# Minibinder replacements against ribosomal protein L6

The target was ribosomal protein L6 from Bacillariophyta.

Target sequence: MKKLKKKYTVKVPENITLIYCEKKEILVFEGGLGKKTLKLKVKIFFLKKKRIVAITSTPFSILSTNKQKKMKFIQGTTTAAIKHLLIETSALLYKKLKLVGVGYKAFETENRLLLLKLGYSHFIYFRVDKTLSIFCLKSTKLFVYGNCYQHVTQTASLIRAKKLPEPYKGKGVLYENEKIELKEGKKI

Starting binder: ETQLDRLFKDPKLRRKFDKKLKKFQRNFQKRLRRKGWGDDSDNDGDWDEFMPAFEQFLQNFFN

Structure prediction before any mutation:
């Protein structure tokens, strides 16, 4: 067996079952949240003892010279897709946010519209994509969850961007475990 | 296809989920108020109470 490049290897959690069908060119991920299927363009190896998937640059069929040159790029994108699907099938996908500041509040409204009161002269309305959901806890904490890791993290980042934490009092929209280095106020 | 994939694709299932989630939210906030962790509380233990309760809500809804 050729030496494995760490760049193109992925660890598989013990709670996920992989089913590789070379004939159909698919990889099936079966985990606690259900199963998902990935159509492959390159061959893979599953090292069951180490629970590692190695993604090759080897296509399933003979390709033209130009397409063969792109196989290393596809090897990289396939590696990323496998990583994301492992996460999506293994655990609930979420991000936690908190509103820090006097009078800062968030309310769920109908039609997937989030109302944010962030100390501006106007209210901020944020439309939540239909592929995810947001739960407000005590009007000051947000729980963003969904079925796609990228959508959840992007949406959490967009909400945080509505009022970035300021360095003097730490007011703003923060991730749950975000630490802000506070500056002292200007001395007179 | 995961259970959440089906939820987000089916508007009828999503409406049913949102309706039950609203009831869960009211009951959970009532539970927090009984512990003295209401809206004006700065106790961070609310996440420790929330996560197991929400996971159980999901299991009940999909089973």
């Amino acid at each position: 067996m050729k030496k494995l490049k760490k760049k193109y290897t992925v660890k598989v959690p013990e709670n996920i079952t992989l089913i590789y069908c070379e004939k159909k060119e698919i990889l099936v991920f079966e985990g606690g949240l259900g199963k998902k299927t990935l159509k492959l363009k390159v061959k893979i190896f599953f090292l069951k003892k180490k629970r590692i998937v190695a993604i090759t640059s080897t296509p399933f069929s003979i390709l033209s010279t130009n397409k063969q040159k792109k196989m290393k790029f596809i090897q990289g994108t396939t590696t990323a897709a496998i990583k994301h699907l492992l996460i999506e099938t293994s655990a609930l996908l979420y991000k936690k946010l908190k509103l820090v500041g006097v009078g800062y509040k968030a309310f769920e409204t109908e039609n997937r519209l989030l109302l944010l009161k962030l100390g501006y002269s106007h209210f901020i309305y944020f439309r939540v994509d239909k592929t995810l959901s947001i739960f407000c806890l005590k009007s000051t904490k947000l729980f963003v969850y969904g079925n796609c890791y990228q959508h959840v993290t992007q949406t959490a980042s967009l909400i945080r961007a509505k009022k970035l934490p300021e360095p003097y009092k730490g007011k703003g929209v923060l991730y749950e475990n975000e630490k802000i280095e506070l500056k002292e106020g200007k001395k007179i | 296809e995961t259970q959440l994939d089906r939820l987000f694709k089916d508007p009828k299932l999503r409406r049913k989920f949102d309706k039950k989630l609203k009831k869960f939210q009211r009951n959970f906030q009532k539970r927090l108020r009984r512990k003295g962790w209401g809206d004006d509380s700065d106790n961070d233990g609310d996440w420790d109470e929330f996560m197991p309760a929400f996971e159980q809500f999901l299991q009940n809804f999909f089973n």

All structures and binding changes here were computed, and none was confirmed by measurement.

## Binder helices 2 and 3

Round 1 combined Q25K, W47D and F54M. Binder Gln25 had touched target Phe135 and Cys136, Trp47 had lain against target Lys96, Leu137, Lys141, Phe143 and Glu176, and Phe54 had covered target Leu92, Phe143 and Tyr145. Next to the starting design, the variant was predicted to bind far worse. It had no reliable pose, plausibly because helix 3 lost two large aromatics.

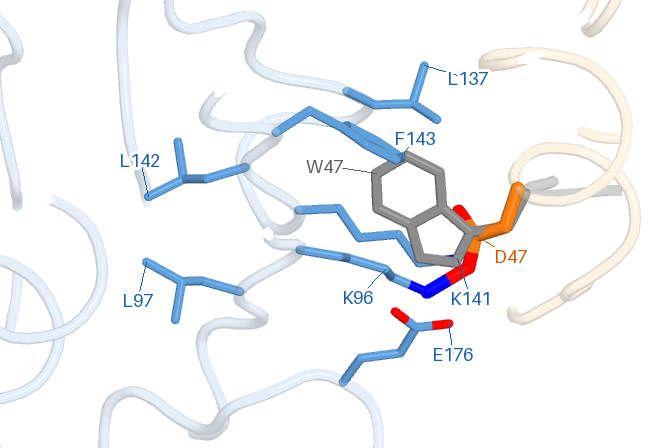
W47D near target Lys96, Leu137 and Phe143, with the old side chain gray, the new one orange and target residues blue. Each close-up shows one of several predicted models, with close polar atoms joined by dashes; the text counts only contacts that most of the models share.

Round 2 tried G38L and F50M. Binder Gly38 had grazed target Lys138, and Phe50 had rested on target Phe135 and Phe143. The predicted verdict was unfavorable. Leu38 added no firm contact, while Met50 kept both partners and reached target Leu137. A flexible chain may suit this aromatic patch less than a ring, or the loop may have missed glycine's freedom.

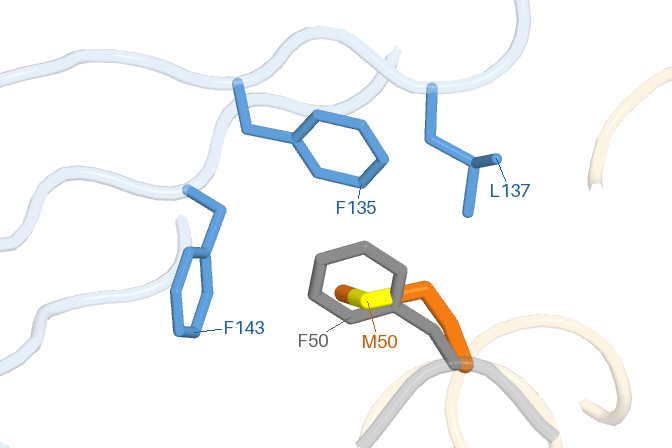
F50M beside target Phe135, Leu137 and Phe143.

Round 3 paired F17H with Q25R. Binder Phe17 had only brushed target Tyr145, while Gln25 had touched target Phe135 and hydrogen-bonded to the Cys136 backbone. The complex was predicted to be more stable, and this variant became the parent sequence, the base for further replacements. His17 hydrogen-bonded to target Tyr145, and Arg25 formed a salt bridge with target Glu108 while staying on Phe135. Either new polar pairing could explain the gain.

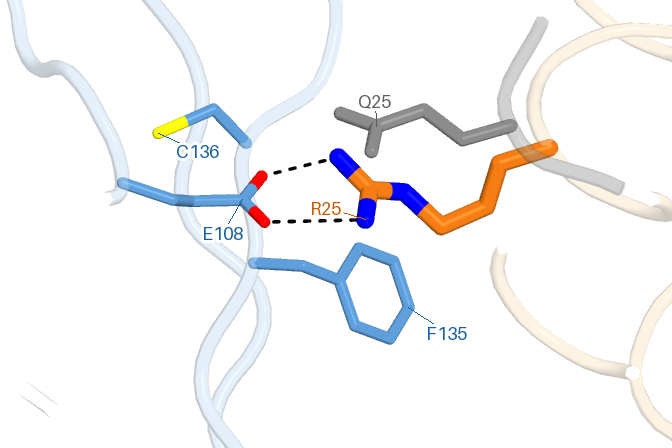
Q25R with target Glu108, Phe135 and Cys136.

## The binder's N-terminus and long loop

Round 4 introduced E1D and S41T. Binder Glu1 had made a backbone hydrogen bond with target Lys35, and Ser41 had hydrogen-bonded to target Lys138, partly through backbone. The modelled interaction weakened. Asp1 hardly reached Lys35, Thr41 lost the backbone bond, and binder Asp44 sat near the like-charged target Glu176. Small shifts at either site may have been responsible.

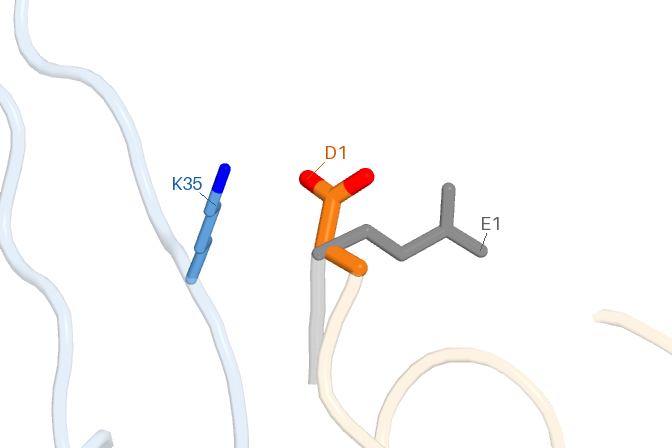
E1D next to target Lys35.

Round 5 brought Q3L, L4F and D39E. Binder Gln3 had made a backbone hydrogen bond with target Leu33, Leu4 had touched target Asn147, and Asp39 had skimmed target Lys138. Compared with the parent sequence, the variant was predicted to bind better, and all three replacements were carried forward. Leu3 kept the bond and added side-chain contact with Leu33, while Phe4 reached target Leu33 and Leu92 as well as Asn147. Glu39 lay along Lys138 and hydrogen-bonded to target Ser139. Extra hydrophobic burial and longer reach in the loop were both plausible contributors.

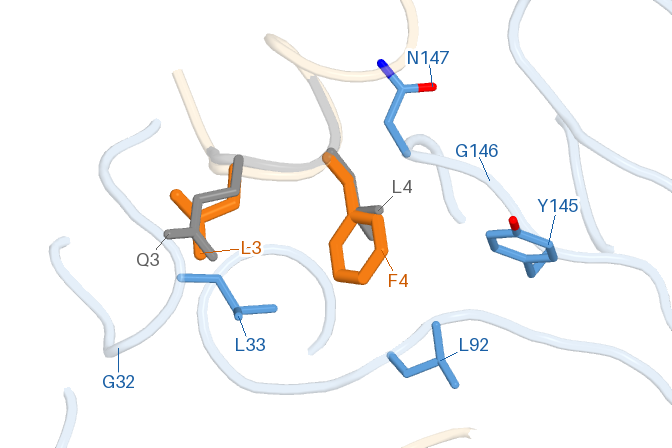
L4F and Q3L around target Leu33, Leu92 and Asn147.

## Helix 3 and the surrounding contacts

Round 6 combined N43Y, W47T and F50V. Binder Asn43 had a backbone hydrogen bond to target Lys141, Trp47 spanned the patch around target Leu137 and Phe143, and Phe50 met target Phe135 and Phe143. The computed verdict was strongly unfavorable. Tyr43 lost the bond, Thr47 reached only target Lys96, and Val50 traded Phe135 for Leu137. The short, branched side chains probably left this surface underfilled.

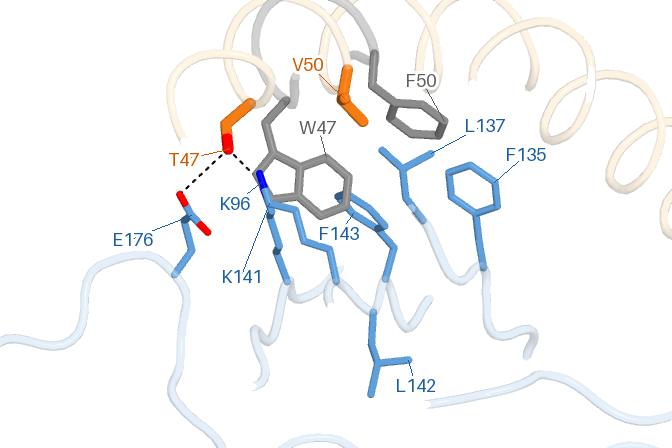
W47T and F50V facing target Lys96, Phe135, Leu137 and Phe143.

Round 7 tested E1D, E39Y and W47E. Binder Glu1 had bonded to the target Lys35 backbone, Glu39 had engaged target Lys138 and Ser139, and Trp47 had occupied its broad patch. The complex was predicted to be far less stable, and the model could not place the binder reliably. One likely cause was putting a carboxylate near target Leu137, Phe143 and the acidic Glu176.

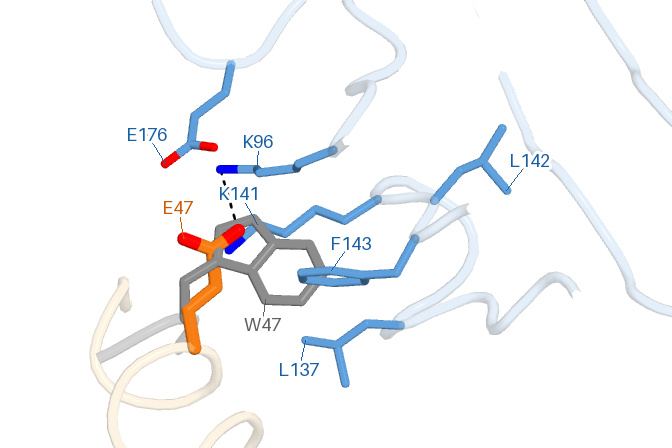
W47E near target Leu137, Phe143 and Glu176.

Round 8 made E1Q, R14E and D46H. Besides binder Glu1's bond to target Lys35, Arg14 had hydrogen-bonded to the backbone of target Lys130 and Leu132, and Asp46 had formed salt bridges with target Lys138 and Lys141. The predicted interaction weakened sharply, with no dependable pose. Glutamate cannot donate arginine's hydrogen bonds and histidine lacks aspartate's negative charge, so either could have mattered.

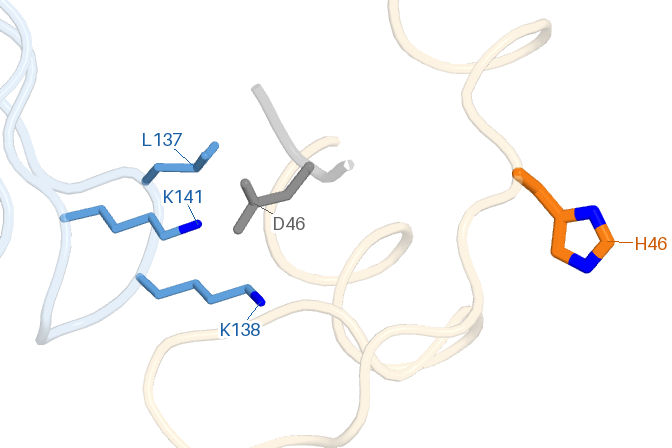
D46H laid onto the parent's pose, beside target Leu137, Lys138 and Lys141.

## Around the loop near target Lys138

Round 9 paired Q29L with N43H. Binder Gln29 had grazed target Cys136 and Leu137, and Asn43 had its backbone bond to target Lys141. The variant was predicted to bind about as well as the parent sequence, which stayed in place. Leu29 remained peripheral and His43 kept the bond, suggesting that neither original side chain contributed much.

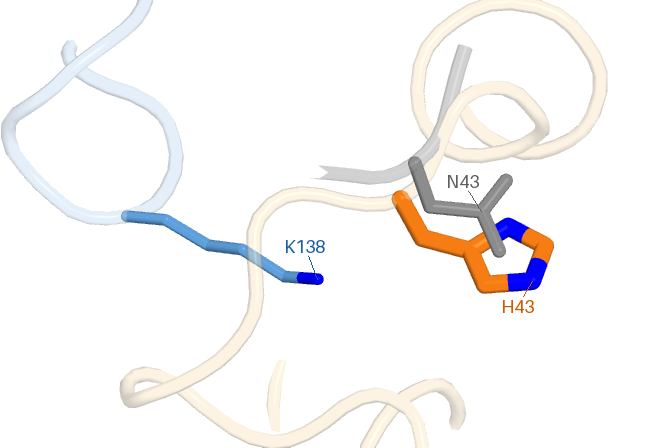
N43H near target Lys138.

Round 10 tried W37R and D42Q. Binder Trp37 had a backbone hydrogen bond to target Lys138, while Asp42 had no lasting contact. The predicted verdict was neutral, and neither replacement was kept. Arg37 preserved the bond, so this tryptophan's ring seemed dispensable. Binder Asp46 lost its bridge to target Lys141 and Phe50 its contact with target Phe143, at no evident cost.

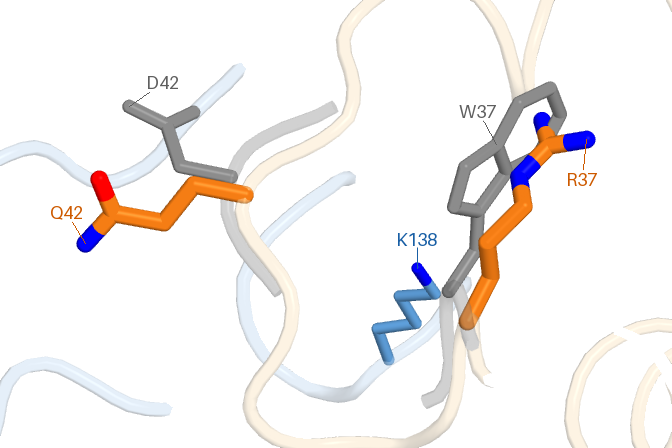
W37R and D42Q near target Lys138.

Round 11 combined D42Q and N43H, replacing the unengaged binder Asp42 and the Asn43 that bonded to target Lys141. The modelled complex was about equally stable, so the parent sequence remained. Gln42 only brushed target Thr140, and His43 again held the backbone bond, consistent with tolerant loop positions.

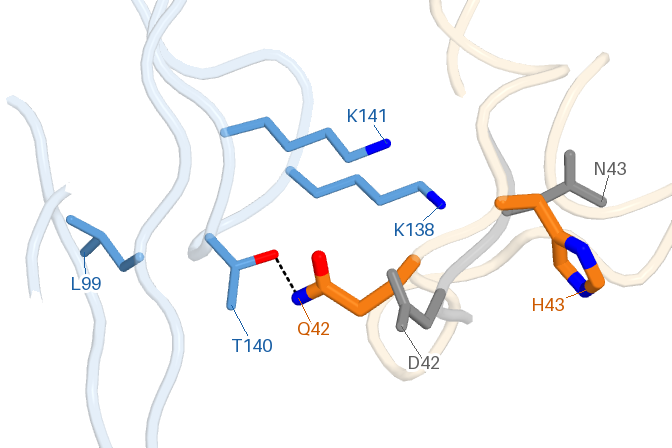
N43H and D42Q near target Lys138, Thr140 and Lys141.

## Helix 1 and the target's strand surface

Round 12 introduced L3V and F54N. Binder Leu3 had lain against target Leu33, and Phe54 against target Leu92, Phe135, Phe143 and Tyr145. The interaction was predicted to weaken greatly, and no trustworthy pose emerged. A small polar amide probably suited that hydrophobic cluster poorly, though valine's contribution could not be separated.

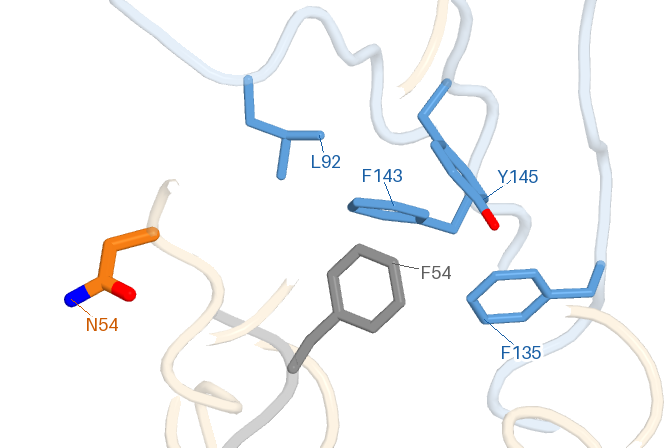
F54N laid onto the parent's pose, among target Leu92, Phe135, Phe143 and Tyr145.

Round 13 made F4L and F8G. Binder Phe4 had touched target Leu33, Leu92 and Asn147, while Phe8 had covered target Thr131 to Ser133 and Tyr145 to Asn147. Predicted binding was far worse than for the parent sequence. Leu4 lost both target leucines, Gly8 made only glancing contact, and binder Asp5 lost its salt bridge to target Lys36. Removing both rings likely loosened helix 1, which glycine could also destabilize.

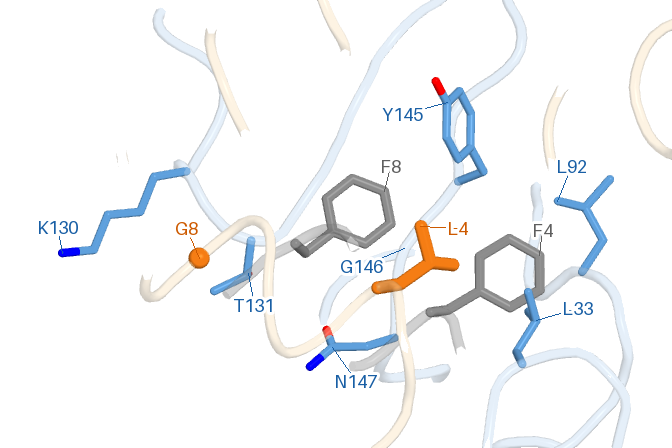
F4L and F8G near target Leu33, Leu92, Thr131 and Asn147.

Round 14 paired Q29W with W47V. Binder Gln29 had skimmed target Cys136 and Leu137, and Trp47 had stretched across target Lys96, Leu137 and Phe143. The computed verdict was heavily unfavorable, and the pose was uncertain. Valine is hydrophobic but small, which suggested that position 47 needed size too, although Trp29 may also have interfered.

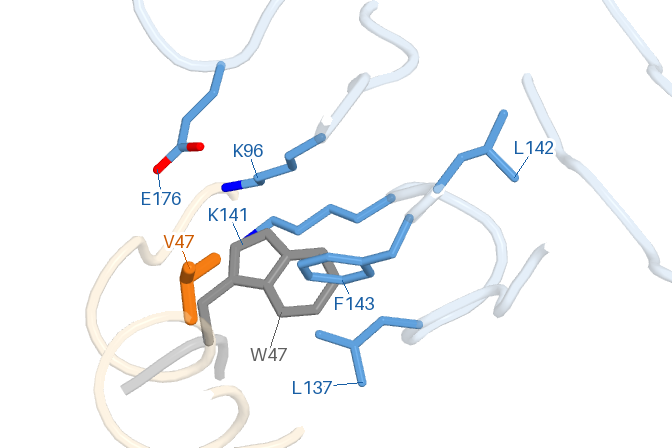
W47V facing target Lys96, Leu137 and Phe143.

Round 15 tested R25K and N43H. Binder Arg25 had engaged target Glu108, Phe135 and the Cys136 backbone, and Asn43 had bonded to target Lys141. The complex was predicted to be about as stable, and the parent sequence was retained. His43 kept its bond, while Lys25 lost Cys136 but held Phe135 and the Glu108 salt bridge. Either long, positive side chain appeared adequate.

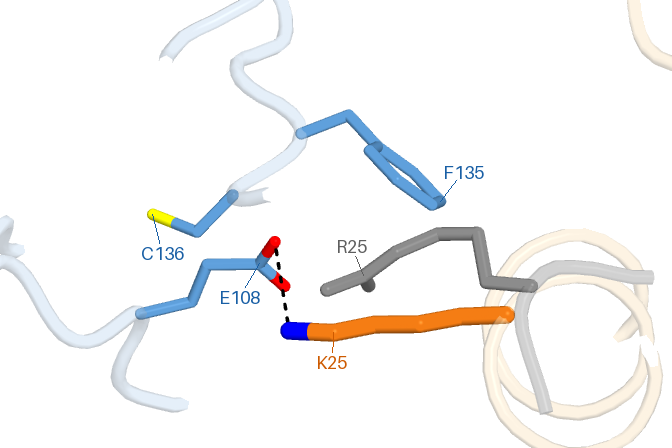
R25K with target Glu108, Phe135 and Cys136.

Round 16 combined E1F, F4L and F28A. Binder Glu1 had bonded to target Lys35, Phe4 had reached target Leu33, Leu92 and Asn147, and Phe28 had rested on target Leu137. The modelled interaction weakened markedly. Phe1 kept the backbone bond, but Leu4 retained only Asn147 and Ala28 lost steady contact, pointing to reduced hydrophobic coverage.

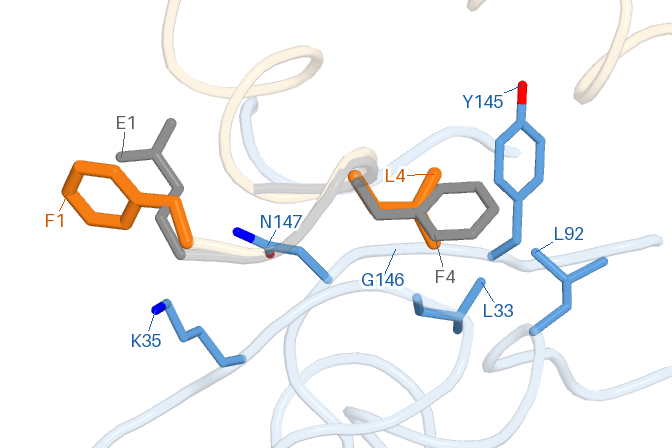
F4L and E1F near target Leu33, Lys35, Leu92 and Asn147.

Round 17 reverted three positions with L3Q, F4L and R25Q. Binder Leu3 and Phe4 had shared target Leu33, and Arg25 had paired with target Glu108. The variant was expected to bind far worse than the parent sequence. Gln3 disengaged, Leu4 made only marginal contact, and Gln25 kept target Phe135 and Cys136 without the salt bridge. This supported the three parent residues as a group.

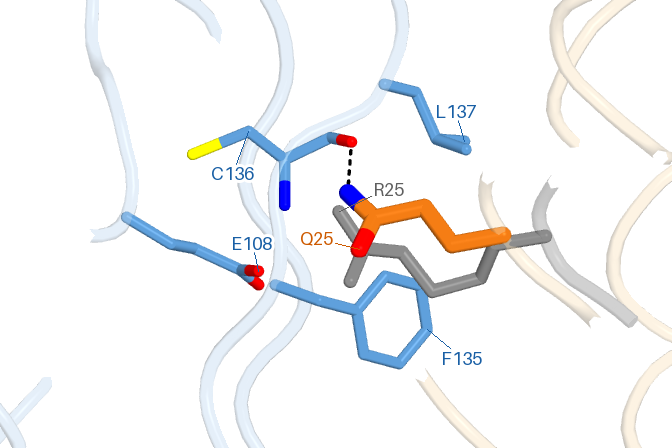
R25Q with target Glu108, Phe135 and Cys136.

Round 18 tried E39T and F50Q. Binder Glu39 had engaged target Lys138 and Ser139, and Phe50 had met target Phe135 and Phe143. The predicted verdict was strongly unfavorable, with no settled pose. Threonine may have been too short, and glutamine too polar for the aromatic patch.

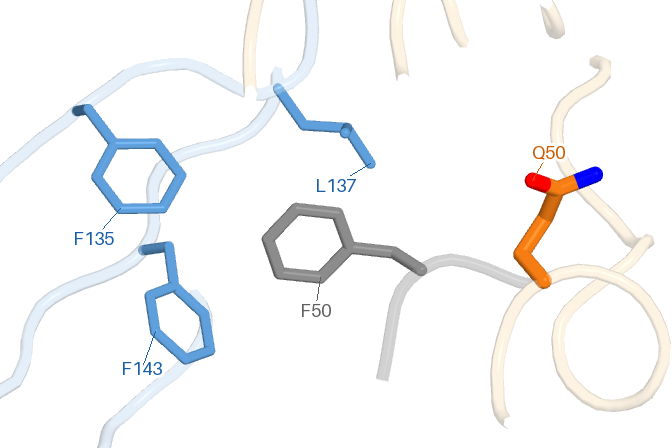
F50Q laid onto the parent's pose, beside target Phe135, Leu137 and Phe143.

## What the target wants from a binder

The best design came from round 5 and carried Q3L, L4F, F17H, Q25R and D39E. It had a confidently modelled interface and was predicted to bind far better than the start.

Final binder: ETLFDRLFKDPKLRRKHDKKLKKFRRNFQKRLRRKGWGEDSDNDGDWDEFMPAFEQFLQNFFN

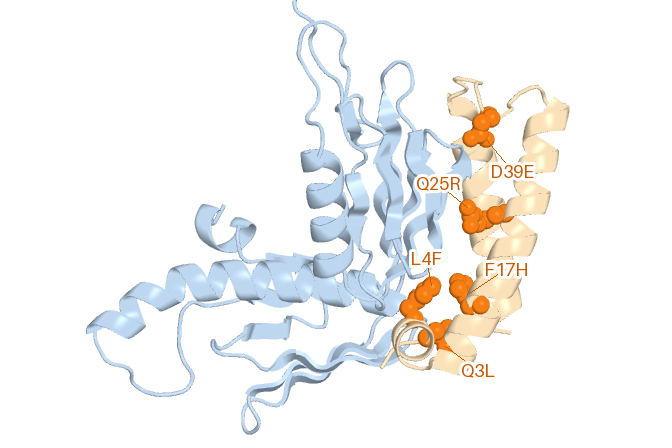
The final complex, with the target pale blue, the binder pale orange and side chains that differ from the start as orange spheres.

The predictions favored large aromatics at binder positions 47, 50 and 54, over the target surface around Phe135, Leu137 and Phe143, with binder Phe28 alongside. On helix 1, they favored Leu3 and Phe4 against target Leu33, and Phe8 between target Thr131 and Tyr145.

The preferred polar arrangement had arginine or lysine at binder position 25 for target Glu108, His17 for target Tyr145, and Arg14 for the target backbone. Acidic binder residues Glu39 and Asp46 faced the target's Lys138 to Lys141 stretch. Binder positions 37, 42 and 43 accepted some substitutions without predicted gain.

The predictions argued against shrinking the aromatic anchors, making them polar, or removing the charges at binder positions 14 and 46. Because every round changed several residues, these preferences are firmer for groups of positions than for any single one.